The target is a secreted protein from Aspergillaceae: MYQLKQLALLSFMLLSVSATKDAKKTTVGIETTESSRGLDVVLDDCHDVEEDETFTISVRKYCRVFTGPMCTGRNTLLSPGDHSNDEPVPIESIYCHSKRPF

The starting binder is a nanobody, numbered sequentially along its chain: EVQLVESGGGVVQPGGSLRLSCAASGFTSDYLFQYWYRQAAGIERELIASISISGSTKYADSVKGRFTISRDNSENTMYLQMNSLRAEDTGLYYCVKLDYDPSDPTGSELVDHWGQGTLVTVSS

Backbone model:
């Protein structure tokens, strides 16, 4: 029997798993009152942020932080470097650009 | 001028399927995200699906596994395939594009564009 369609579906799922090895990532530093950690994010992709309140965000690329999930709500463009606030910021998602956005 | 026009809405029985389309005109080829939102009568709009310029997709838990966002860049058209429809999926469905603000050469400001919506009714 002809199984190329089934094989193509399997190949798509296998390609998705294999593609993680080729995905370009950057590390975002997230500091709260209780912890500091690095978050690996895929470039040009939306990543939800689990920390409720952050004081310092450190980025190695131009990144946008969003007040809503799935890169919605108000956003702020962050240049590479450390970005600290005296008051914690309610950030719910982040998007890091592979290329400078301007 | 920038325009988004949704189509494909209609009346369908529970368990049925619909395919929504969002045709875009007046845009440059660049954008950051495209979204689908829905709004039931008397309720706040709900973000249900997004697709980034890289093709990465995200879904609200309420539709995950049943809805699929996709796009055809050669036709400047985004789609929402809706399967296994339920009564709670009834509402006005909007497509949205998040673009760079053309009046801001620094690339810092974004602007969102909204369509007028297409009505989906799921009733027995």
């Amino acid at each position: 029997m002809y199984q190329l369609k089934q094989l193509a579906l399997l190949s798509f799922m296998l390609l998705s798993v294999s593609a993680t090895k080729d995905a370009k990532k950057t590390t975002v530093g997230i500091e709260t009152t209780e912890s500091s950690r690095g978050l690996d994010v895929v470039l040009d992709d939306c990543h939800d942020v689990e920390e409720d309140e952050t004081f310092t965000i450190s980025v190695r690329k131009y990144c946008r932080v969003f007040t809503g999930p799935m890169c919605t709500g108000r956003n702020t463009l962050l240049s590479p470097g450390d970005h600290s606030n005296d008051e914690p910021v309610p950030i719910e998602s982040i998007y890091c650009h592979s290329k400078r956005p301007f | 001028e920038v325009q988004l026009v949704e189509s494909g809405g209609g009346v369908v029985q529970p368990g049925g399927s619909l395919r929504l389309s969002c045709a875009a005109s007046g845009f440059t080829s660049d954008y950051l995200f495209q979204y689908w939102y829905r709004q039931a009568a008397g309720i706040e709009r709900e973000l249900i699906a997004s697709i980034s310029i890289s093709g990465s997709t995200k879904y609200a838990d309420s539709v995950k596994g049943r809805f699929t966002i996709s796009r055809d860049n050669s036709e400047n058209t985004m789609y929402l395939q809706m399967n296994s429809l339920r009564a709670e999926d009834t509402g006005l469905y909007y497509c949205v594009k998040l673009d760079y603000d053309p009046s801001d050469p620094t690339g810092s400001e974004l602007v969102d564009h909204w369509g007028q919506g297409t009505l989906v009714t799921v009733s027995s």

All structures and binding changes here are computed predictions, unconfirmed by measurement.

Step 1. What does Thr106Met do to the binder's predicted affinity? Thr106, in CDR3, only grazes target Phe102.

Result: Nothing meaningful; predicted affinity holds steady, and the starting design remains the incumbent, the best so far. Methionine also just brushes Phe102, while binder Leu110 gains contact with target Asn75. Position 106 seems too peripheral for extra bulk to help.

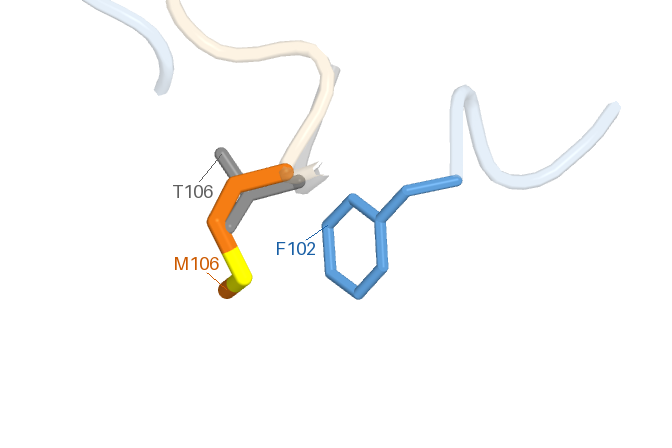
Thr106Met beside target Phe102, with the old side chain gray, the new one orange and target residues blue. Each close-up shows one of several predicted models, with close polar atoms joined by dashes; the text counts only contacts that most of the models share.

Step 2. Does Ile53Ser+Ser56Gly+Ser108Ala improve the modelled fit? In CDR2, Ile53 skims target Tyr95 and Ser56 hydrogen-bonds to target Asp45. In CDR3, the Ser108 backbone bonds to target Arg64.

Result: Yes, predicted binding improves, and all three edits are carried forward. Ser53 still skims Tyr95, and Gly56 gives up the Asp45 bond. Ala108 keeps its backbone bond and adds packing against target Leu77, while binder Leu110 meets target Asn75. A methyl group plausibly suits leucine better than a hydroxyl does, but no single edit can be credited.

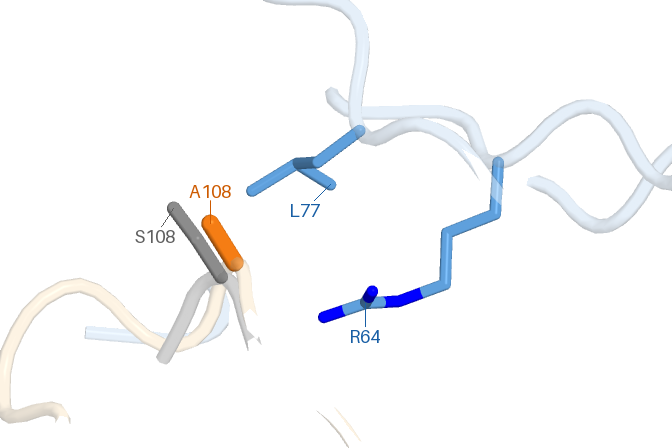
Ser108Ala with target Arg64 and Leu77.

Step 3. How does Leu110Asn look for binding? Leu110, in CDR3, rests against target Arg64 and Asn75.

Result: Poor; predicted binding deteriorates sharply, and the incumbent stays. The variant cannot be placed reliably on the target. Leucine probably supplies nonpolar packing along the arginine's carbon chain that a polar amide cannot replace.

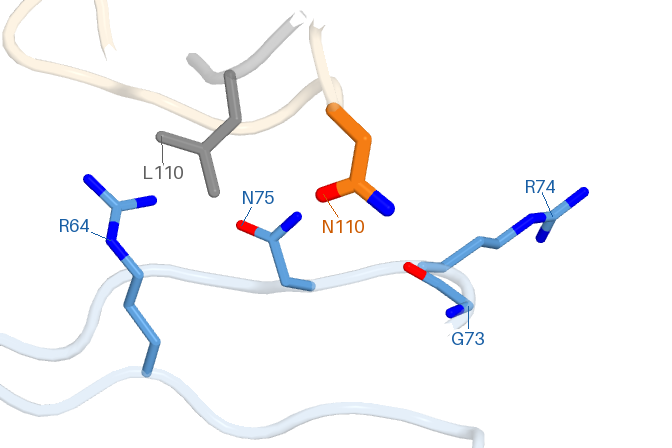
Leu110Asn laid onto the earlier design's pose, with target Arg64, Gly73, Arg74 and Asn75.

Step 4. What binding outcome is expected for Gly107Trp? The backbone of Gly107, in CDR3, hydrogen-bonds to target Arg64.

Result: Likely impaired relative to the incumbent, which is kept. No dependable binding pose emerges. The large indole may not fit, or the loop may need glycine's flexibility to present its backbone to the arginine.

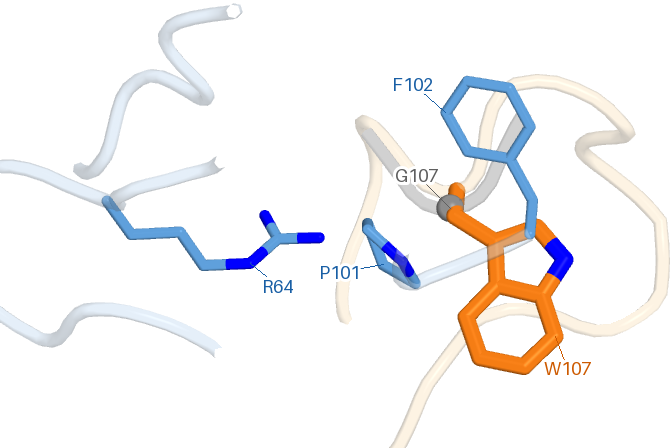
Gly107Trp with target Arg64, Pro101 and Phe102.

Step 5. Can Gly56Ser+Lys58Arg+Ala108Ser be regarded as beneficial? In CDR2, Gly56 hardly reaches target Asp45 and Lys58 lies against target Met70. Binder Ala108 contacts target Arg64 and Leu77.

Result: No, it is predicted to be inconsequential and is set aside. Ser56 regains its Asp45 bond, and Arg58 keeps the Met70 contact while bonding to the backbone of target Cys46. Ser108 holds Arg64 but loses Leu77. Binder Ser54 and Tyr100 also lose packing against target Asp44 and His97, respectively, so added bonds and lost packing may cancel.

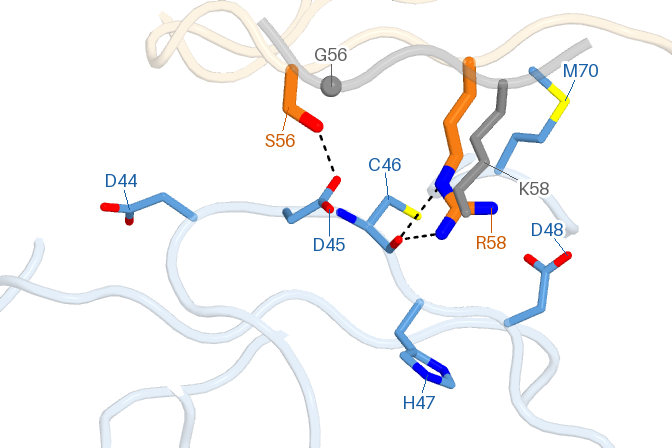
Lys58Arg+Gly56Ser with target residues including Asp44, Asp45, Cys46 and Met70.

Step 6. Is Phe33Leu+Tyr35Ile+Leu110Asp an upgrade? In CDR1, Phe33 sits against target Cys46, Cys71 and Tyr95, while Tyr35 bonds to the Cys71 backbone and leans on target Thr72. Binder Leu110 contacts target Arg64 and Asn75.

Result: No, a large predicted downgrade with no trustworthy pose, so the incumbent stands. Two aromatic rings and a bonding hydroxyl disappear together. Replacing Leu110 was already very damaging in step 3, however, so the cost of the CDR1 edits is unknown.

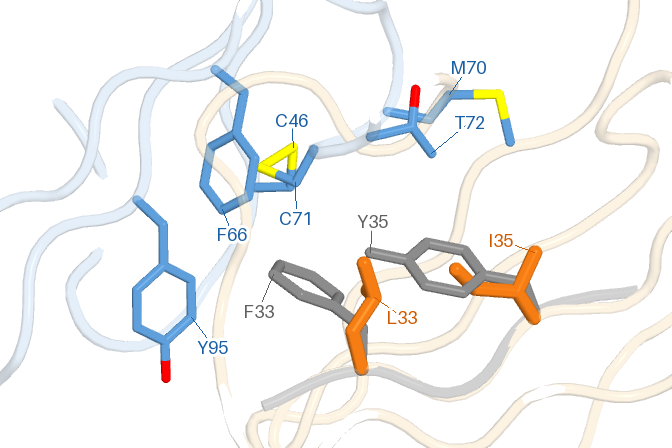
Phe33Leu+Tyr35Ile laid onto the earlier design's pose, with target Cys46, Phe66, Met70, Cys71, Thr72 and Tyr95.

Step 7. What does Lys58Trp+Tyr59Leu+Leu110Asn do to predicted affinity? In CDR2, Lys58 presses on target Met70, which Tyr59 only brushes. Binder Leu110 lies against target Arg64 and Asn75.

Result: Lowers it, by prediction, and the edits are dropped. The binder's placement becomes uncertain. Leu110Asn is a likely contributor, although it fares worse alone than in this combination, a difference the contacts do not explain.

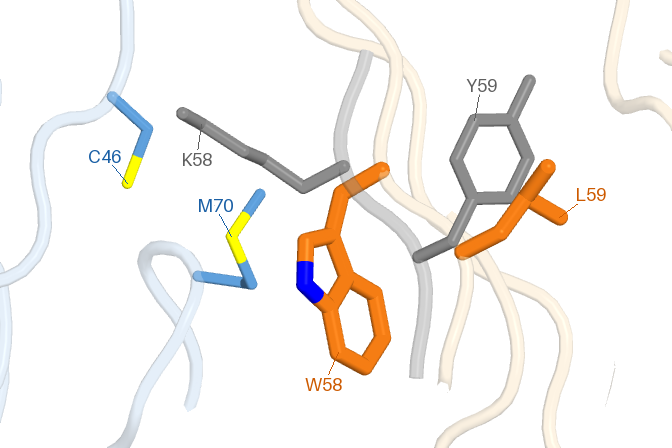
Lys58Trp+Tyr59Leu with target Cys46 and Met70.

Step 8. Does Thr106Ser improve complementarity at the interface? Binder Thr106 makes only glancing contact with target Leu77 and Phe102.

Result: No, computed binding is essentially unchanged, and threonine stays. Serine lightly touches target Pro101 and Phe102, and the missing methyl group apparently contributes little.

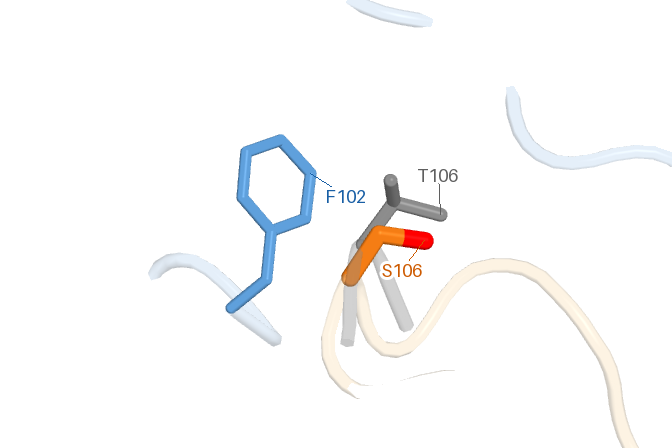
Thr106Ser with target Phe102.

Step 9. How does Lys58Trp alone look for binding? Binder Lys58 rests on target Met70.

Result: Poor; modelled binding deteriorates, no reliable pose is found, and lysine is retained. Since arginine was tolerated among the edits of step 5, this site may prefer a flexible, positively charged chain to a rigid, bulky ring.

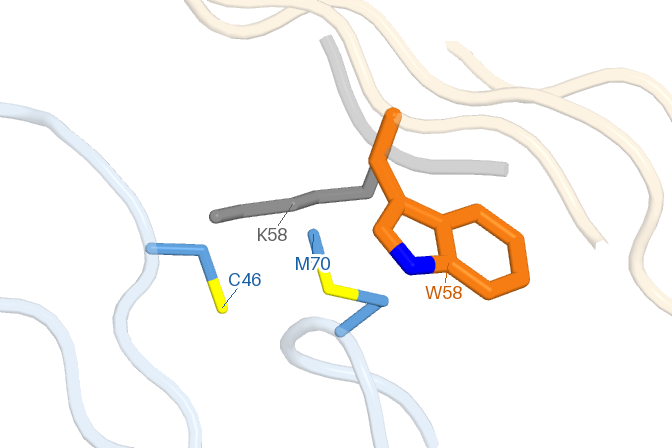
Lys58Trp with target Cys46 and Met70.

Step 10. What is the expected outcome of Phe33Tyr? The ring of binder Phe33 nestles against target Cys46, Cys71 and Tyr95.

Result: Binding is predicted to be impaired relative to the incumbent, which stays. The variant has no well-defined pose. The only addition is a hydroxyl, which may crowd this largely nonpolar patch or be buried without a hydrogen-bond partner.

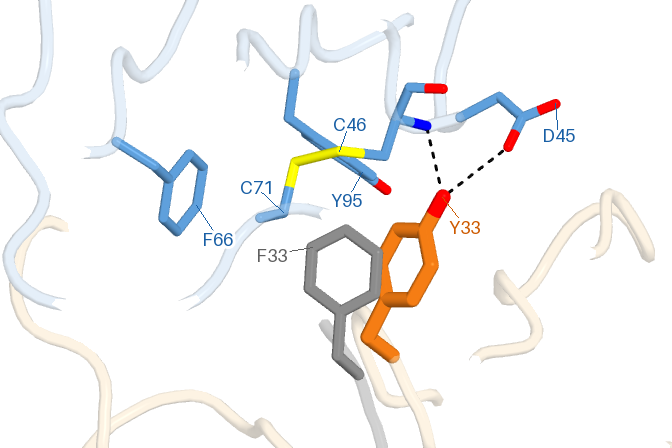
Phe33Tyr with target Asp45, Cys46, Phe66, Cys71 and Tyr95.

Step 11. Can Leu98Ile be regarded as beneficial for engaging the target? Leu98, near the start of CDR3, grazes target Phe66 and Cys71.

Result: No, its computed effect is inconsequential, and it is not kept. Ile98 has no consistent target contact. Binder Tyr35 gains a bond to the backbone of target Met70, binder Ser52 gains one to target Asp45, and binder Phe33 trades target Cys46 for Phe66. The altered branching seems to shift neighbouring residues without net benefit.

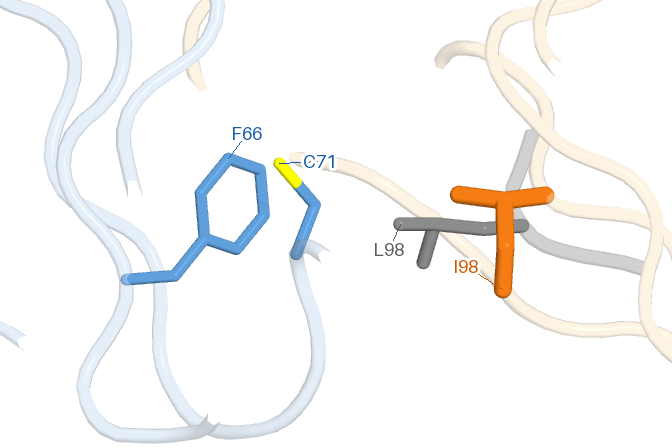
Leu98Ile with target Phe66 and Cys71.

Step 12. Is Leu98Lys an upgrade? Binder Leu98 again starts at the edge of target Phe66 and Cys71.

Result: Yes, a predicted upgrade, and Lys98 joins the incumbent. Lysine itself only grazes the same two residues. The Tyr35 and Ser52 bonds from step 11 reappear, along with one from the backbone of binder Ala108 to target Asn75. The benefit may be indirect, but isoleucine gained two of these bonds without improving, so the contacts explain it only partly.

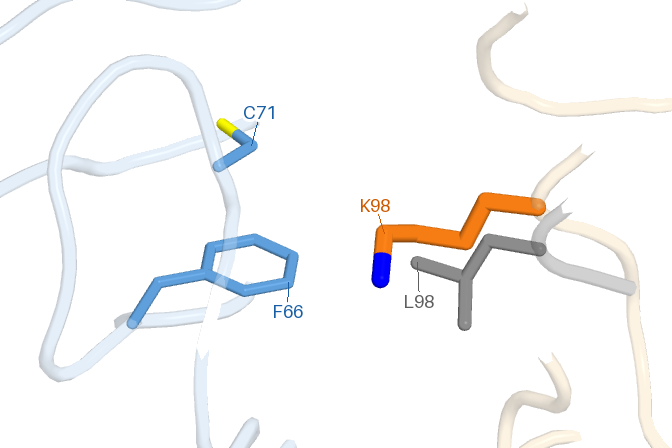
Leu98Lys with target Phe66 and Cys71.

Step 13. What does Thr106Ser do to predicted affinity with Lys98 in place? Binder Thr106 now just skims target Phe102.

Result: Nothing meaningful; expected affinity holds steady, and the incumbent is unchanged. Serine makes the same faint contact, again suggesting that this side chain carries little of the interface.

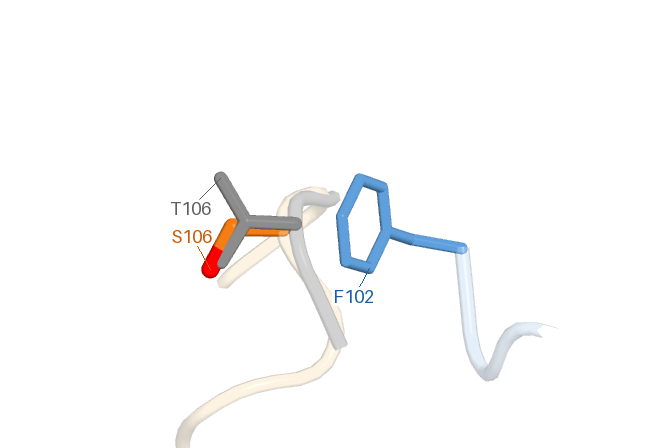
Thr106Ser beside target Phe102.

Step 14. Does Phe33Met improve complementarity? Binder Phe33 lies against target Cys46, Cys71 and Tyr95.

Result: Yes, predicted binding improves, and Met33 is carried forward. It keeps Cys46 and Tyr95 but no longer packs against Cys71. Binder Leu32 gains packing with target His97, and binder Tyr35 with target Met70. In exchange, binder Lys58 loses a bond to the Cys46 backbone, and binder Ala108 loses target Asn75 and Leu77. A flexible nonpolar chain may let CDR1 settle better than either aromatic ring does.

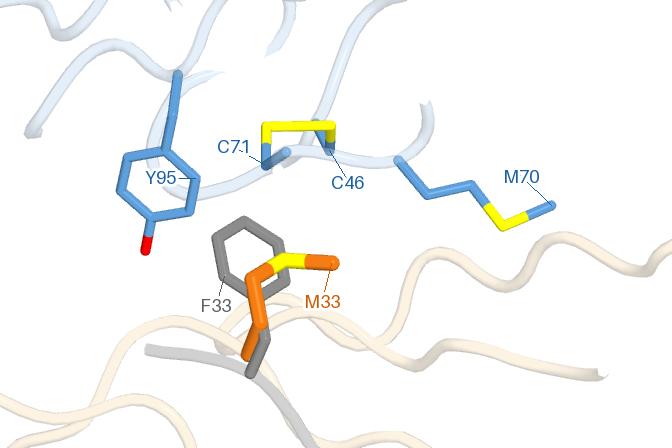
Phe33Met with target Cys46, Met70, Cys71 and Tyr95.

Step 15. How does Gly107Asp look for binding? Binder Gly107 bonds through its backbone to target Arg64.

Result: Poor; predicted binding deteriorates, and glycine stays. Asp107 forms no salt bridge with the arginine and has no lasting target contact at all. Binder Tyr35 and Ser50 lose packing with target Met70, and binder Tyr100 loses its bond to target His97, although the backbone of binder Leu110 gains one to target Asn75. Together with step 4, this suggests that the loop depends on glycine's small size or backbone freedom.

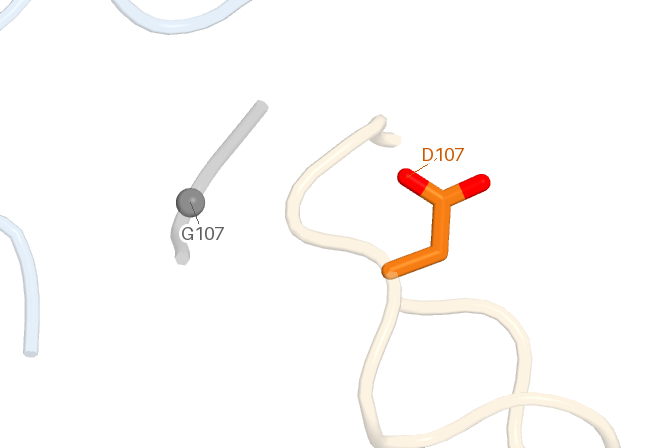
Gly107Asp, with the old binder laid onto the new pose and no target residue drawn.

Step 16. What outcome is expected for Tyr35Asn+Ser50Phe+Pro105Ala? Binder Tyr35 bonds to the backbones of target Met70 and Cys71 and lies against Met70 and Thr72. Ser50, in CDR2, also contacts Met70, while Pro105, in CDR3, brushes target Phe102.

Result: Predicted binding is greatly impaired relative to the incumbent, and the edits are discarded. No credible pose remains. Asparagine may be too short to make tyrosine's bonds, phenylalanine may crowd Met70, and alanine may loosen the loop, but these effects cannot be separated.

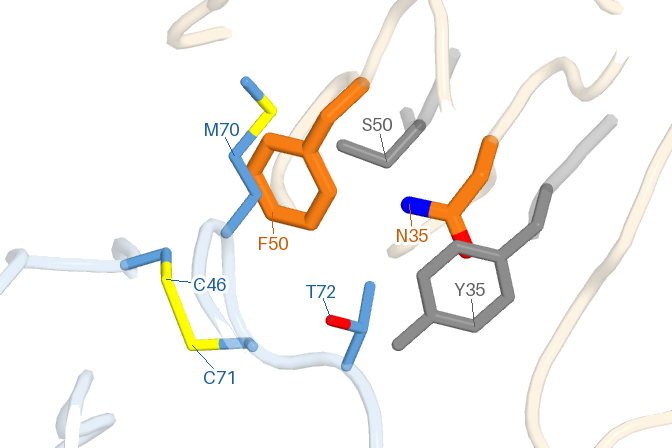
Tyr35Asn+Ser50Phe with target Cys46, Met70, Cys71 and Thr72.

The best design overall carries Phe33Met+Ile53Ser+Ser56Gly+Leu98Lys+Ser108Ala. It is predicted to bind far better than the starting design, with moderate confidence in its modelled interface.

Its sequence is: EVQLVESGGGVVQPGGSLRLSCAASGFTSDYLMQYWYRQAAGIERELIASISSSGGTKYADSVKGRFTISRDNSENTMYLQMNSLRAEDTGLYYCVKKDYDPSDPTGAELVDHWGQGTLVTVSS

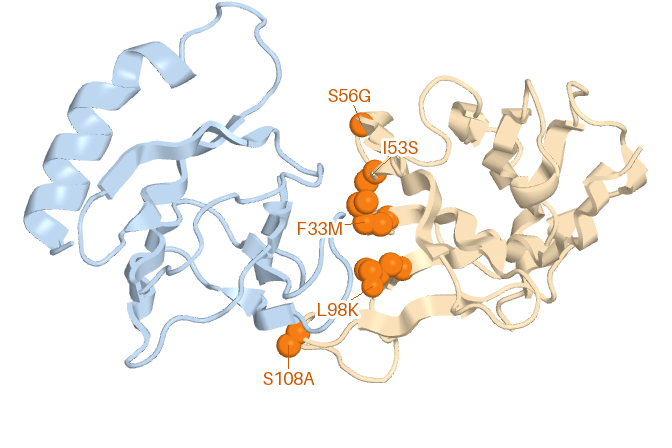
The whole final complex, with the target pale blue, the binder pale orange and side chains that differ from the start as orange spheres.

Against this target, the predictions favor nonpolar packing combined with hydrogen bonds that involve backbone. In CDR1, that means a flexible methionine at 33 against target Cys46 and Tyr95, with Leu32 against target Tyr95 and His97. Binder Tyr35 reaches the backbones of target Met70 and Cys71 and appears worth keeping, though it is never edited alone. In CDR2, the small polar Ser52 and Ser54 engage target Asp44 and Asp45, while Ser50 and a long basic chain at 58 join framework Leu47 around target Met70.

In CDR3, the predictions favor glycine at 107 and a small residue at 108, both offering backbone to target Arg64, and leucine at 110 against target Arg64, Phe66 and Asn75. Binder Tyr100 covers target His97 and Pro101. Lysine is preferred at 98 despite little direct contact, and 106 tolerates both replacements tried. The changes they argue against are a polar residue at 110, a bulky or acidic one at 107, tryptophan at 58 and tyrosine at 33.